# Designing a minibinder against a ubiquitin-conjugating enzyme

The target is a ubiquitin-conjugating enzyme family protein from Parabasalia.

Target sequence: MVEPPRNFRLLDELETGEKDQDMPAGISFGLEDYSDMTLTNWIGTIFGMPKTCYDGRVYTIKIVCGPDYPKVAPKVNFVTKINLPFVDKNGHIKPAQFPLLGNWNSSTTILKILTEIYETMKKNPQLPQPSDGTF

The binder is a helical miniprotein of 93 residues.

Starting sequence: SELMRRVEALLEELDAAVERFMRRPPTEEQLRRVERFIDEVEAMYEAVKASGEGADELDENGYTPVELLSYLIKYGKLLARAMRQALARMRAQ

Computed backbone of the complex, before any changes:
Amino acid sequence: MVEPPRNFRLLDELETGEKDQDMPAGISFGLEDYSDMTLTNWIGTIFGMPKTCYDGRVYTIKIVCGPDYPKVAPKVNFVTKINLPFVDKNGHIKPAQFPLLGNWNSSTTILKILTEIYETMKKNPQLPQPSDGTF
Amino acid sequence: SELMRRVEALLEELDAAVERFMRRPPTEEQLRRVERFIDEVEAMYEAVKASGEGADELDENGYTPVELLSYLIKYGKLLARAMRQALARMRAQ
């Protein structure tokens, strides 16, 4: 295998998520269960930006890195209700409207996905939002 | 090389410990063995990093000995953490 082993990539990503100095403000991520030696199930968190339609909410995002990650894109869905152009009515990210997932590159990371979501929220500060809750 | 062969043996040792953990509840002795393994790998990592030994050598996936040792430390620490959680749950029952 010419690509880095899946576990090498995911352990590097775990270390990134654990080092606050490397994380953009308002974004965090880590394993859903730290006893999961398969490194499959991840949770991302985006804190709603002040003075926007997201203010006062914490957005939880589920990220599933399958056995062929990073050759194959992870599955990504919101747990916390949100209205964004690329999120369907069940909270799943629509790949056709989210190029990092729809045109996947093996160099793309969990942090890059979460950063792109955060930037889209920043560009849509007045987008009507559903009542607080989960999908 | 002798260094790469030593590193590969450590990789096999850790893989076996992870496999055992995924099949059976851990013991305190197994946790202590993993903790000692991590300490030994950390010492080896620092020595190899300081000496530059094997810096030009790549394994079949393109990794140097230092990179493989770093992986062993990270994955070993995750295993130890998982074992501590499992043992704590067992004590609470």
């Amino acid at each position: 295998m010419v690509e880095p082993p899946r576990n090498f990539r995911l352990l590097d990503e775990l270390e990134t998520g654990e080092k606050d100095q490397d994380m953009p403000a308002g974004i965090s991520f880590g394993l859903e269960d730290y006893s999961d030696m398969t490194l499959t199930n991840w949770i991302g968190t985006i804190f709603g930006m002040p003075k926007t339609c997201y203010d006062g909410r914490v957005y939880t995002i589920k990220i599933v890195c399958g056995p062929d990650y990073p050759k194959v894109a992870p599955k990504v869905n919101f747990v916390t209700k949100i209205n964004l152009p690329f999120v369907d009515k069940n909270g799943h990210i629509k790949p056709a409207q989210f190029p990092l997932l729809g045109n996947w590159n093996s160099s793309t990371t969990i942090l890059k996905i979460l950063t792109e979501i955060y930037e889209t929220m920043k560009k849509n500060p007045q987008l009507p939002q559903p009542s607080d809750g989960t999908f | 090389s002798e260094l790469m062969r030593r590193v590969e043996a450590l990789l096999e040792e850790l893989d076996a410990a992870v496999e055992r953990f995924m099949r059976r509840p851990p013991t305190e002795e197994q946790l202590r063995r993993v903790e000692r393994f991590i300490d030994e790998v950390e010492a080896m990592y620092e020595a190899v990093k300081a000496s530059g030994e094997g810096a030009d050598e790549l394994d079949e996936n393109g990794y140097t000995p230092v990179e493989l040792l770093s992986y062993l430390i990270k994955y070993g620490k995750l295993l130890a953490r998982a074992m501590r959680q499992a043992l704590a749950r067992m004590r609470a029952q």

The site comprises the target's N-terminal loop, the helix running from Pro5 to Glu18, and a second loop containing Tyr34 and Met37. The binder's third helix lies across this surface, supported by its first helix and a loop.

All structures and binding outcomes here are computed, and none is measured. Each variant is made from the running best, initially the starting design, and compared with it.

## p.Tyr75Ile

Following p.Tyr75Ile, the binder is predicted to bind much less tightly. Tyr75, in the third helix, packs against target Leu11 and Met37 and hydrogen-bonds to the Met37 backbone. Isoleucine retains only Leu11, probably because it lacks both the reach and the hydroxyl. New contacts elsewhere, with target Met1 and Asn7, do not compensate.

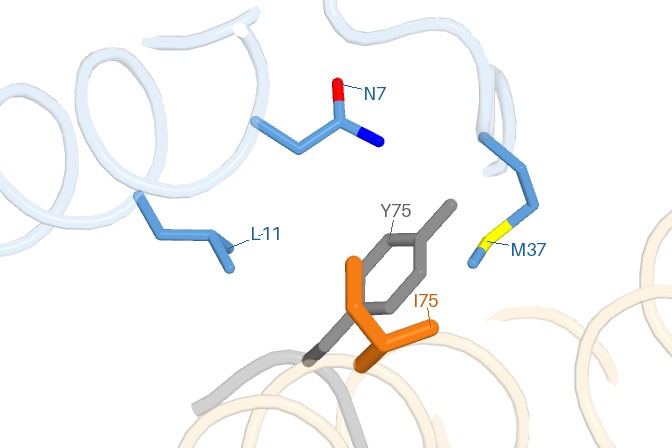
Position 75 near target Asn7, Leu11 and Met37, with the old tyrosine gray, the new isoleucine orange and target residues blue. Throughout, dashed lines are the polar contacts of just the one model drawn; the text goes by what most predictions agree on, which may be fewer bonds.

## p.Glu67Tyr/p.Tyr75Phe/p.Leu78Glu

By the model's reckoning, this variant is a far weaker binder, with no reliable pose. All three substitutions lie in the third helix, where Glu67 only grazes target Phe8. Phenylalanine removes the hydroxyl at 75, while glutamate puts charge where Leu78 meets target Tyr34 and Met37. Either could be costly, but their effects cannot be separated.

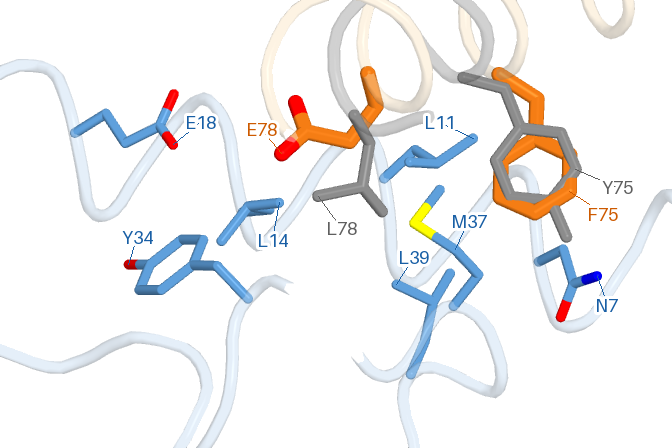
p.Tyr75Phe and p.Leu78Glu with target Leu11, Tyr34 and Met37.

## p.Asn61Ala/p.Leu78Ile/p.Arg81Glu

Carrying these substitutions, the binder is expected to bind far worse, and its placement becomes uncertain. Originally, loop residue Asn61 touches target Pro5, and third-helix Arg81 forms a salt bridge with target Glu18. Reversing that charge plausibly creates repulsion, although shortening residue 61 or reshaping residue 78 may also contribute.

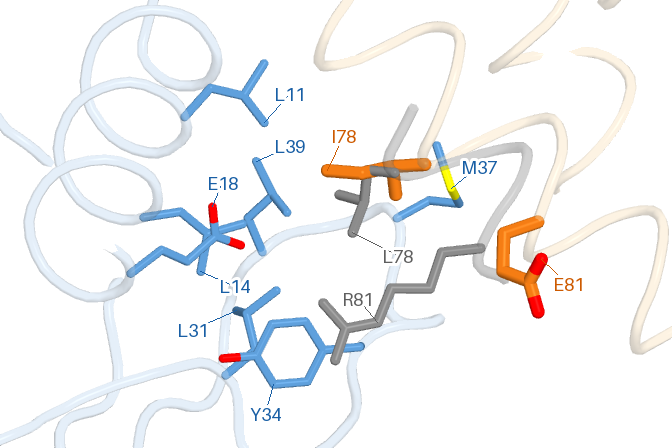
p.Leu78Ile and p.Arg81Glu with target Glu18, Tyr34 and Met37.

## p.Met22Leu/p.Lys74Tyr/p.Arg89Leu

Following these substitutions, predicted binding is much weaker, and no dependable complex emerges. First-helix Met22 normally contacts target Met37, while third-helix Arg89 only brushes target Ser35. Lys74 pairs with target Asp12 and Glu15, salt bridges that tyrosine cannot make. That loss is a likely cause, though it is not tested alone.

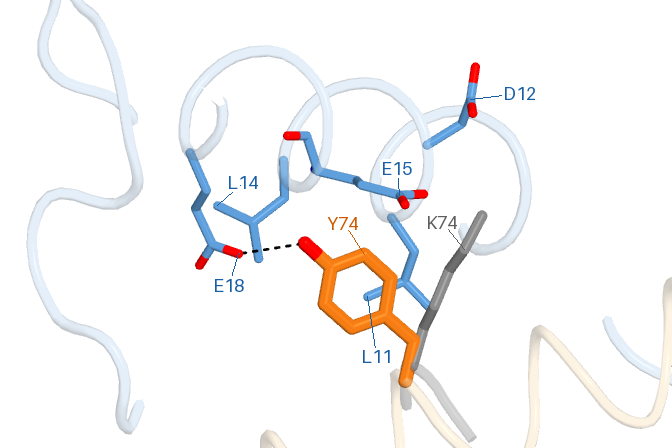
p.Lys74Tyr with target Asp12, Glu15 and their neighbors.

## p.Met22Leu/p.Glu60Phe/p.Tyr71Ile

The model makes this variant a much weaker binder than the running best. Leu22 preserves contact with target Met37, and loop position 60 has no lasting contact with either side chain. In the third helix, Tyr71 covers target Asn7, Phe8 and Leu11, whereas isoleucine reaches only Phe8. This is the visible loss, but it need not be the cause.

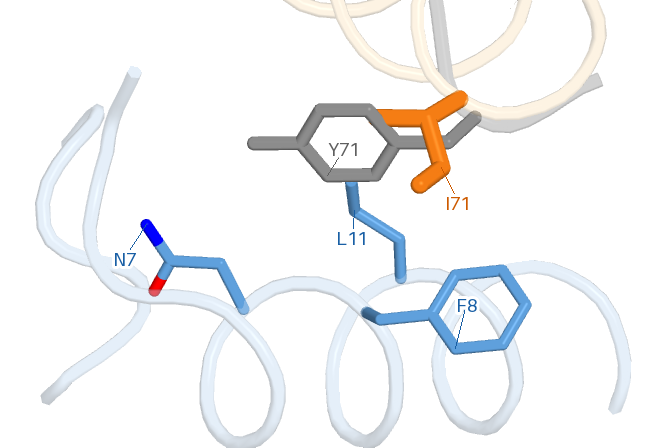
p.Tyr71Ile with target Asn7, Phe8 and Leu11.

## p.Tyr71Glu

Carrying p.Tyr71Glu, the binder is predicted to bind about as well as the running best, which stays unchanged. Glutamate also retains only target Phe8, and it brings a negative charge close to target Asp12. The contacts do not explain this tolerance, but it suggests that lost ring packing alone does not account for the previous result.

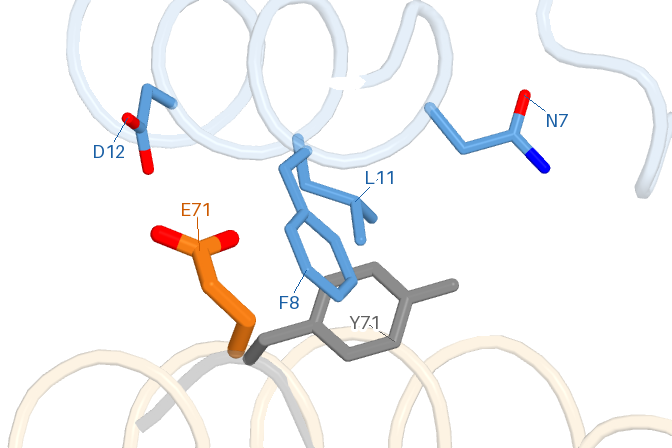
p.Tyr71Glu with target Asn7, Phe8, Leu11 and Asp12.

## p.Val18Ile/p.Glu67Asn/p.Tyr71Glu

Following these substitutions, the binder is expected to bind much less tightly, with no well-defined pose. Since Glu71 is tolerated alone, the other substitutions or their combination with it are implicated. Isoleucine enlarges first-helix Val18, which rests against target Met37, and asparagine may destabilize the third helix.

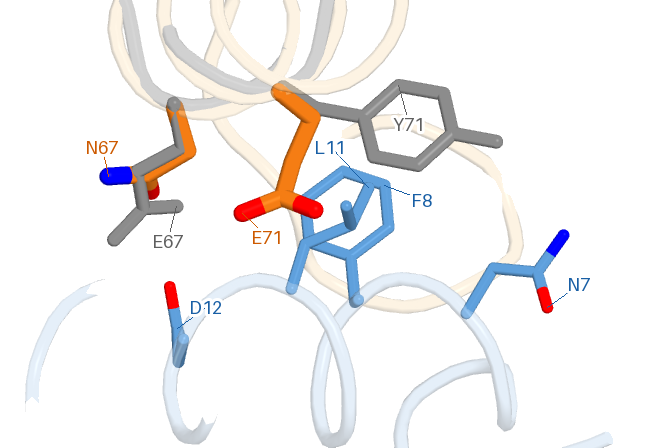
p.Glu67Asn and p.Tyr71Glu laid onto the earlier design's pose, near target Asn7, Phe8, Leu11 and Asp12.

## p.Ala82Gly

By the model's reckoning, the p.Ala82Gly variant is a stronger binder, and it becomes the running best. Third-helix Ala82 presses against target Ser35, whereas glycine only skims Tyr34 and Ser35. Meanwhile, binder Phe21 gains contact with Ser35, and binder Gln85 and Arg89 form a hydrogen bond and a salt bridge, respectively, with target Asp33. Glycine usually costs helix stability, but removing the methyl group may let the target loop settle closer.

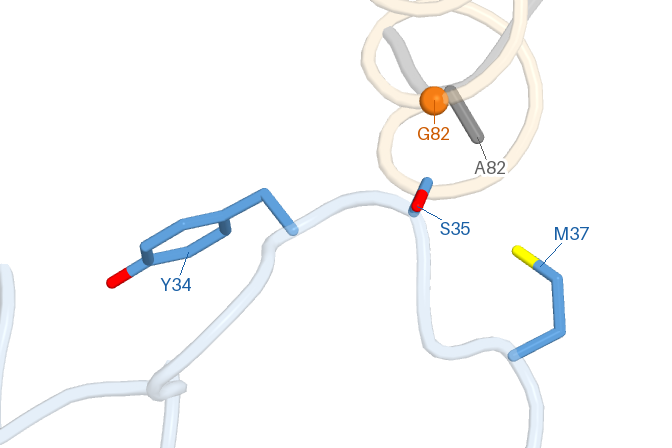
p.Ala82Gly with target Tyr34, Ser35 and Met37.

## p.Glu60Phe/p.Asn61Met/p.Tyr75Asn

Carrying these substitutions, the binder has far worse predicted binding and cannot be placed reliably. Asparagine is probably too short to replace Tyr75 against target Leu11 and Met37. The hydrophobic replacements in the binder's loop may contribute as well.

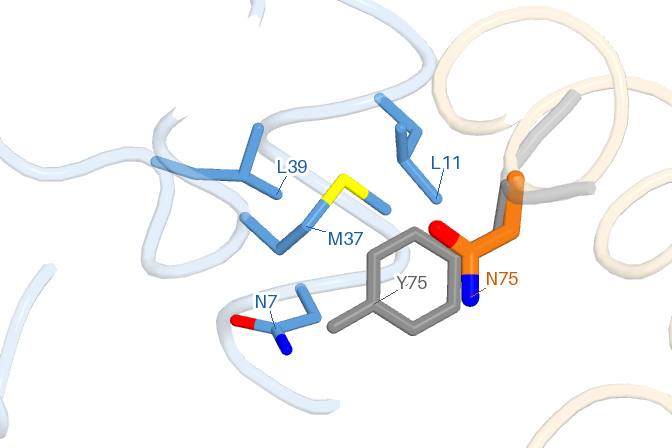
p.Tyr75Asn with target Asn7, Leu11, Met37 and Leu39.

## p.Gly82Asn

Following p.Gly82Asn, the modelled binding is much weaker. Asparagine hydrogen-bonds to the backbone of target Tyr34 and Ser35 and packs against Ser35 and Met37. However, binder Phe21, Leu78 and Gln85 lose their contacts with target Ser35, Leu39 and Asp33, respectively. Despite its local bonds and some gains elsewhere, the larger side chain appears to disturb the surrounding fit.

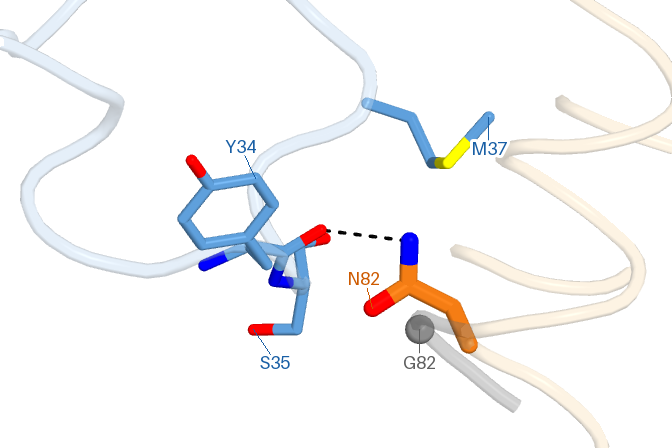
p.Gly82Asn with target Tyr34, Ser35 and Met37.

## p.Asn61Leu

The model rates the p.Asn61Leu variant about as good a binder as the running best, and it is not carried forward. The loop residue exchanges contact with target Pro5 for contact with Pro4, apparently an even trade.

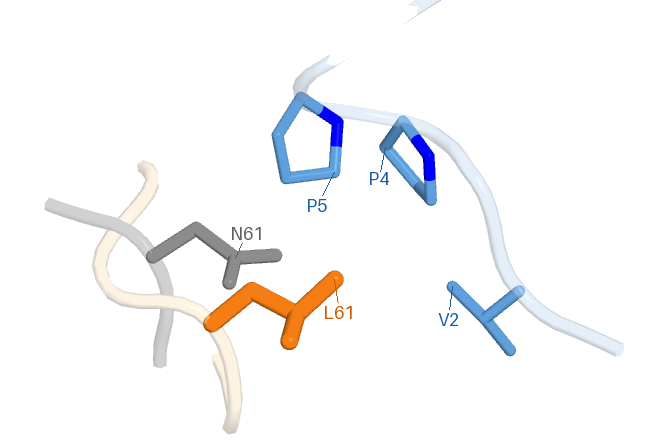
p.Asn61Leu with target Val2, Pro4 and Pro5.

## p.Glu8Tyr/p.Ile38Val/p.Ala86Glu

Carrying these substitutions, the binder is predicted to bind better, and all three enter the running best. None of the original residues makes steady target contact. Now first-helix Tyr8 lightly touches target Val2, third-helix Glu86 grazes target Ser35, and second-helix Val38 remains out of contact. Such faint contacts do not explain the gain, and no single substitution can be credited.

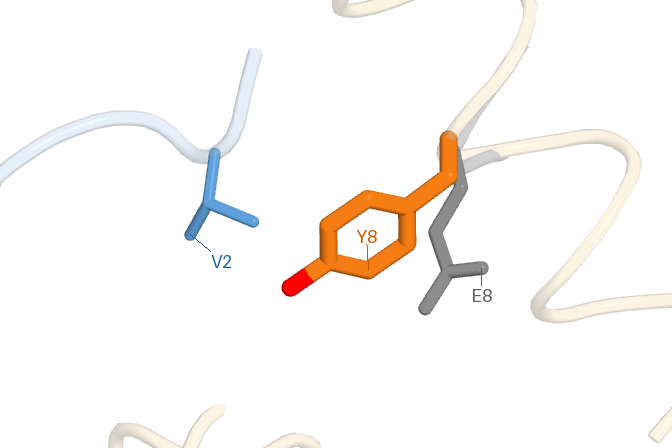
p.Glu8Tyr beside target Val2.

## p.Asp59Ser

Following p.Asp59Ser, the binder is expected to bind more tightly, and this variant becomes the running best. Loop residue Asp59 has no persistent target contact, but serine hydrogen-bonds to target Glu3. Binder Tyr8 and Asn61 also engage Glu3, and binder Leu11 packs against target Val2. Replacing a negative charge with a hydrogen-bond donor plausibly lets the target's acidic N-terminal segment approach.

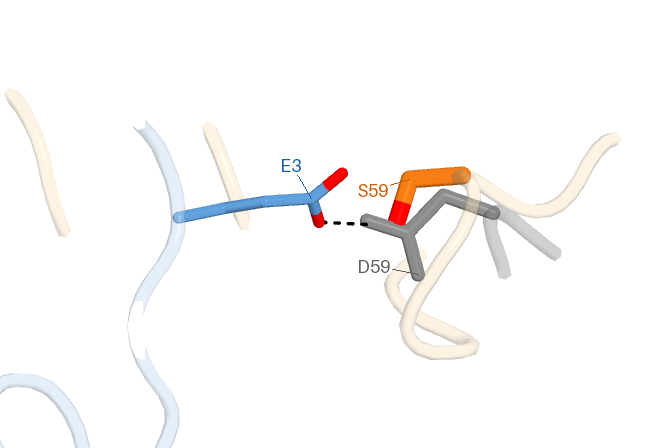
p.Asp59Ser beside target Glu3.

## p.Glu12Asp/p.Tyr71Asn/p.Gln85Glu

By the model's reckoning, this variant is a weaker binder than the running best. First-helix residue 12 loses its light touch on target Val2. Residue 71 keeps target Phe8 but gives up Leu11 and its hydrogen bond to Asn7. Glu85 replaces a hydrogen bond to target Asp33 with a potentially repulsive charge. Binder Tyr8 and Asn61 also lose contacts with the target's N-terminal segment, so the cost may be shared.

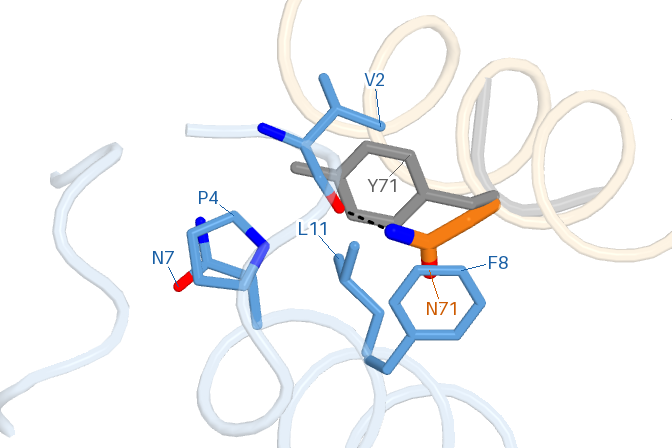
p.Tyr71Asn with target Asn7, Phe8, Leu11 and nearby N-terminal residues.

## p.Leu78Lys

Carrying p.Leu78Lys, the binder is predicted to bind far worse, and no credible pose is found. Leu78 sits among target Leu31, Tyr34, Met37 and Leu39. Burying a charge in this hydrophobic pocket is probably too costly, which would also fit the earlier variant containing Glu78.

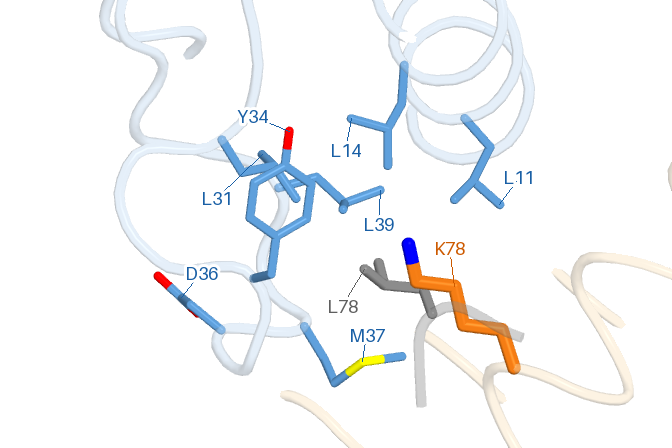
p.Leu78Lys with target Leu31, Tyr34, Met37 and Leu39.

## p.Tyr75Ser

Following p.Tyr75Ser, computed binding is much weaker. Serine scarcely reaches target Leu11 and Met37, the hydrogen bond to the Met37 backbone disappears, and binder Leu78 loses target Leu39. A hydroxyl seems insufficient without the ring that positions it.

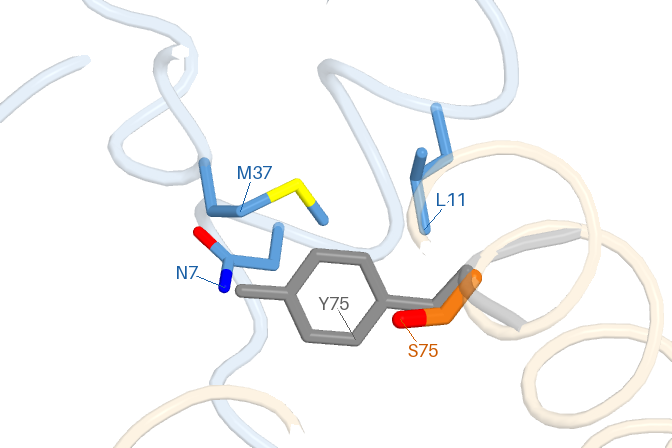
p.Tyr75Ser with target Asn7, Leu11 and Met37.

## The resulting design

The best design overall carries p.Glu8Tyr/p.Ile38Val/p.Asp59Ser/p.Ala82Gly/p.Ala86Glu. It is predicted to bind far better than the starting design, with a confidently modelled interface.

Final sequence: SELMRRVYALLEELDAAVERFMRRPPTEEQLRRVERFVDEVEAMYEAVKASGEGADELSENGYTPVELLSYLIKYGKLLARGMRQELARMRAQ

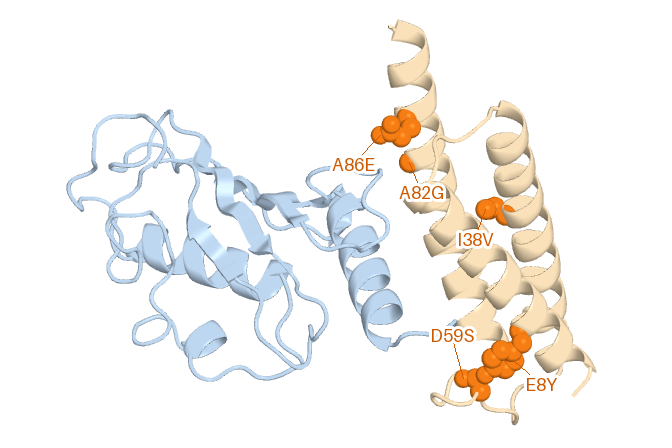
The final complex, with the target pale blue, the binder pale orange and side chains that differ from the start as orange spheres.

## What the target wants from a binder

The predictions favor a hydrophobic core around target Met37. Binder Tyr75 supplies both packing and a backbone hydrogen bond, and Leu78 fills the adjoining pocket, with Val18, Phe21, Met22 and Leu79 completing the surround. Shorter side chains at 75 and charge at 78 are best avoided. Binder position 82 favors glycine, apparently to leave room for the target loop.

Around this core, the predictions favor partners for the target's acidic residues. Binder Ser59 bonds to target Glu3 and outperforms aspartate. Binder Lys74 pairs with target Asp12 and Glu15, Arg81 with Glu18, and Gln85 with Asp33. Keeping positive charge at 74 and 81 and avoiding an acid at 85 appear prudent, although those positions change only alongside others. Binder positions 61 and 71 are more permissive, accepting leucine and glutamate, respectively, with little change in predicted binding.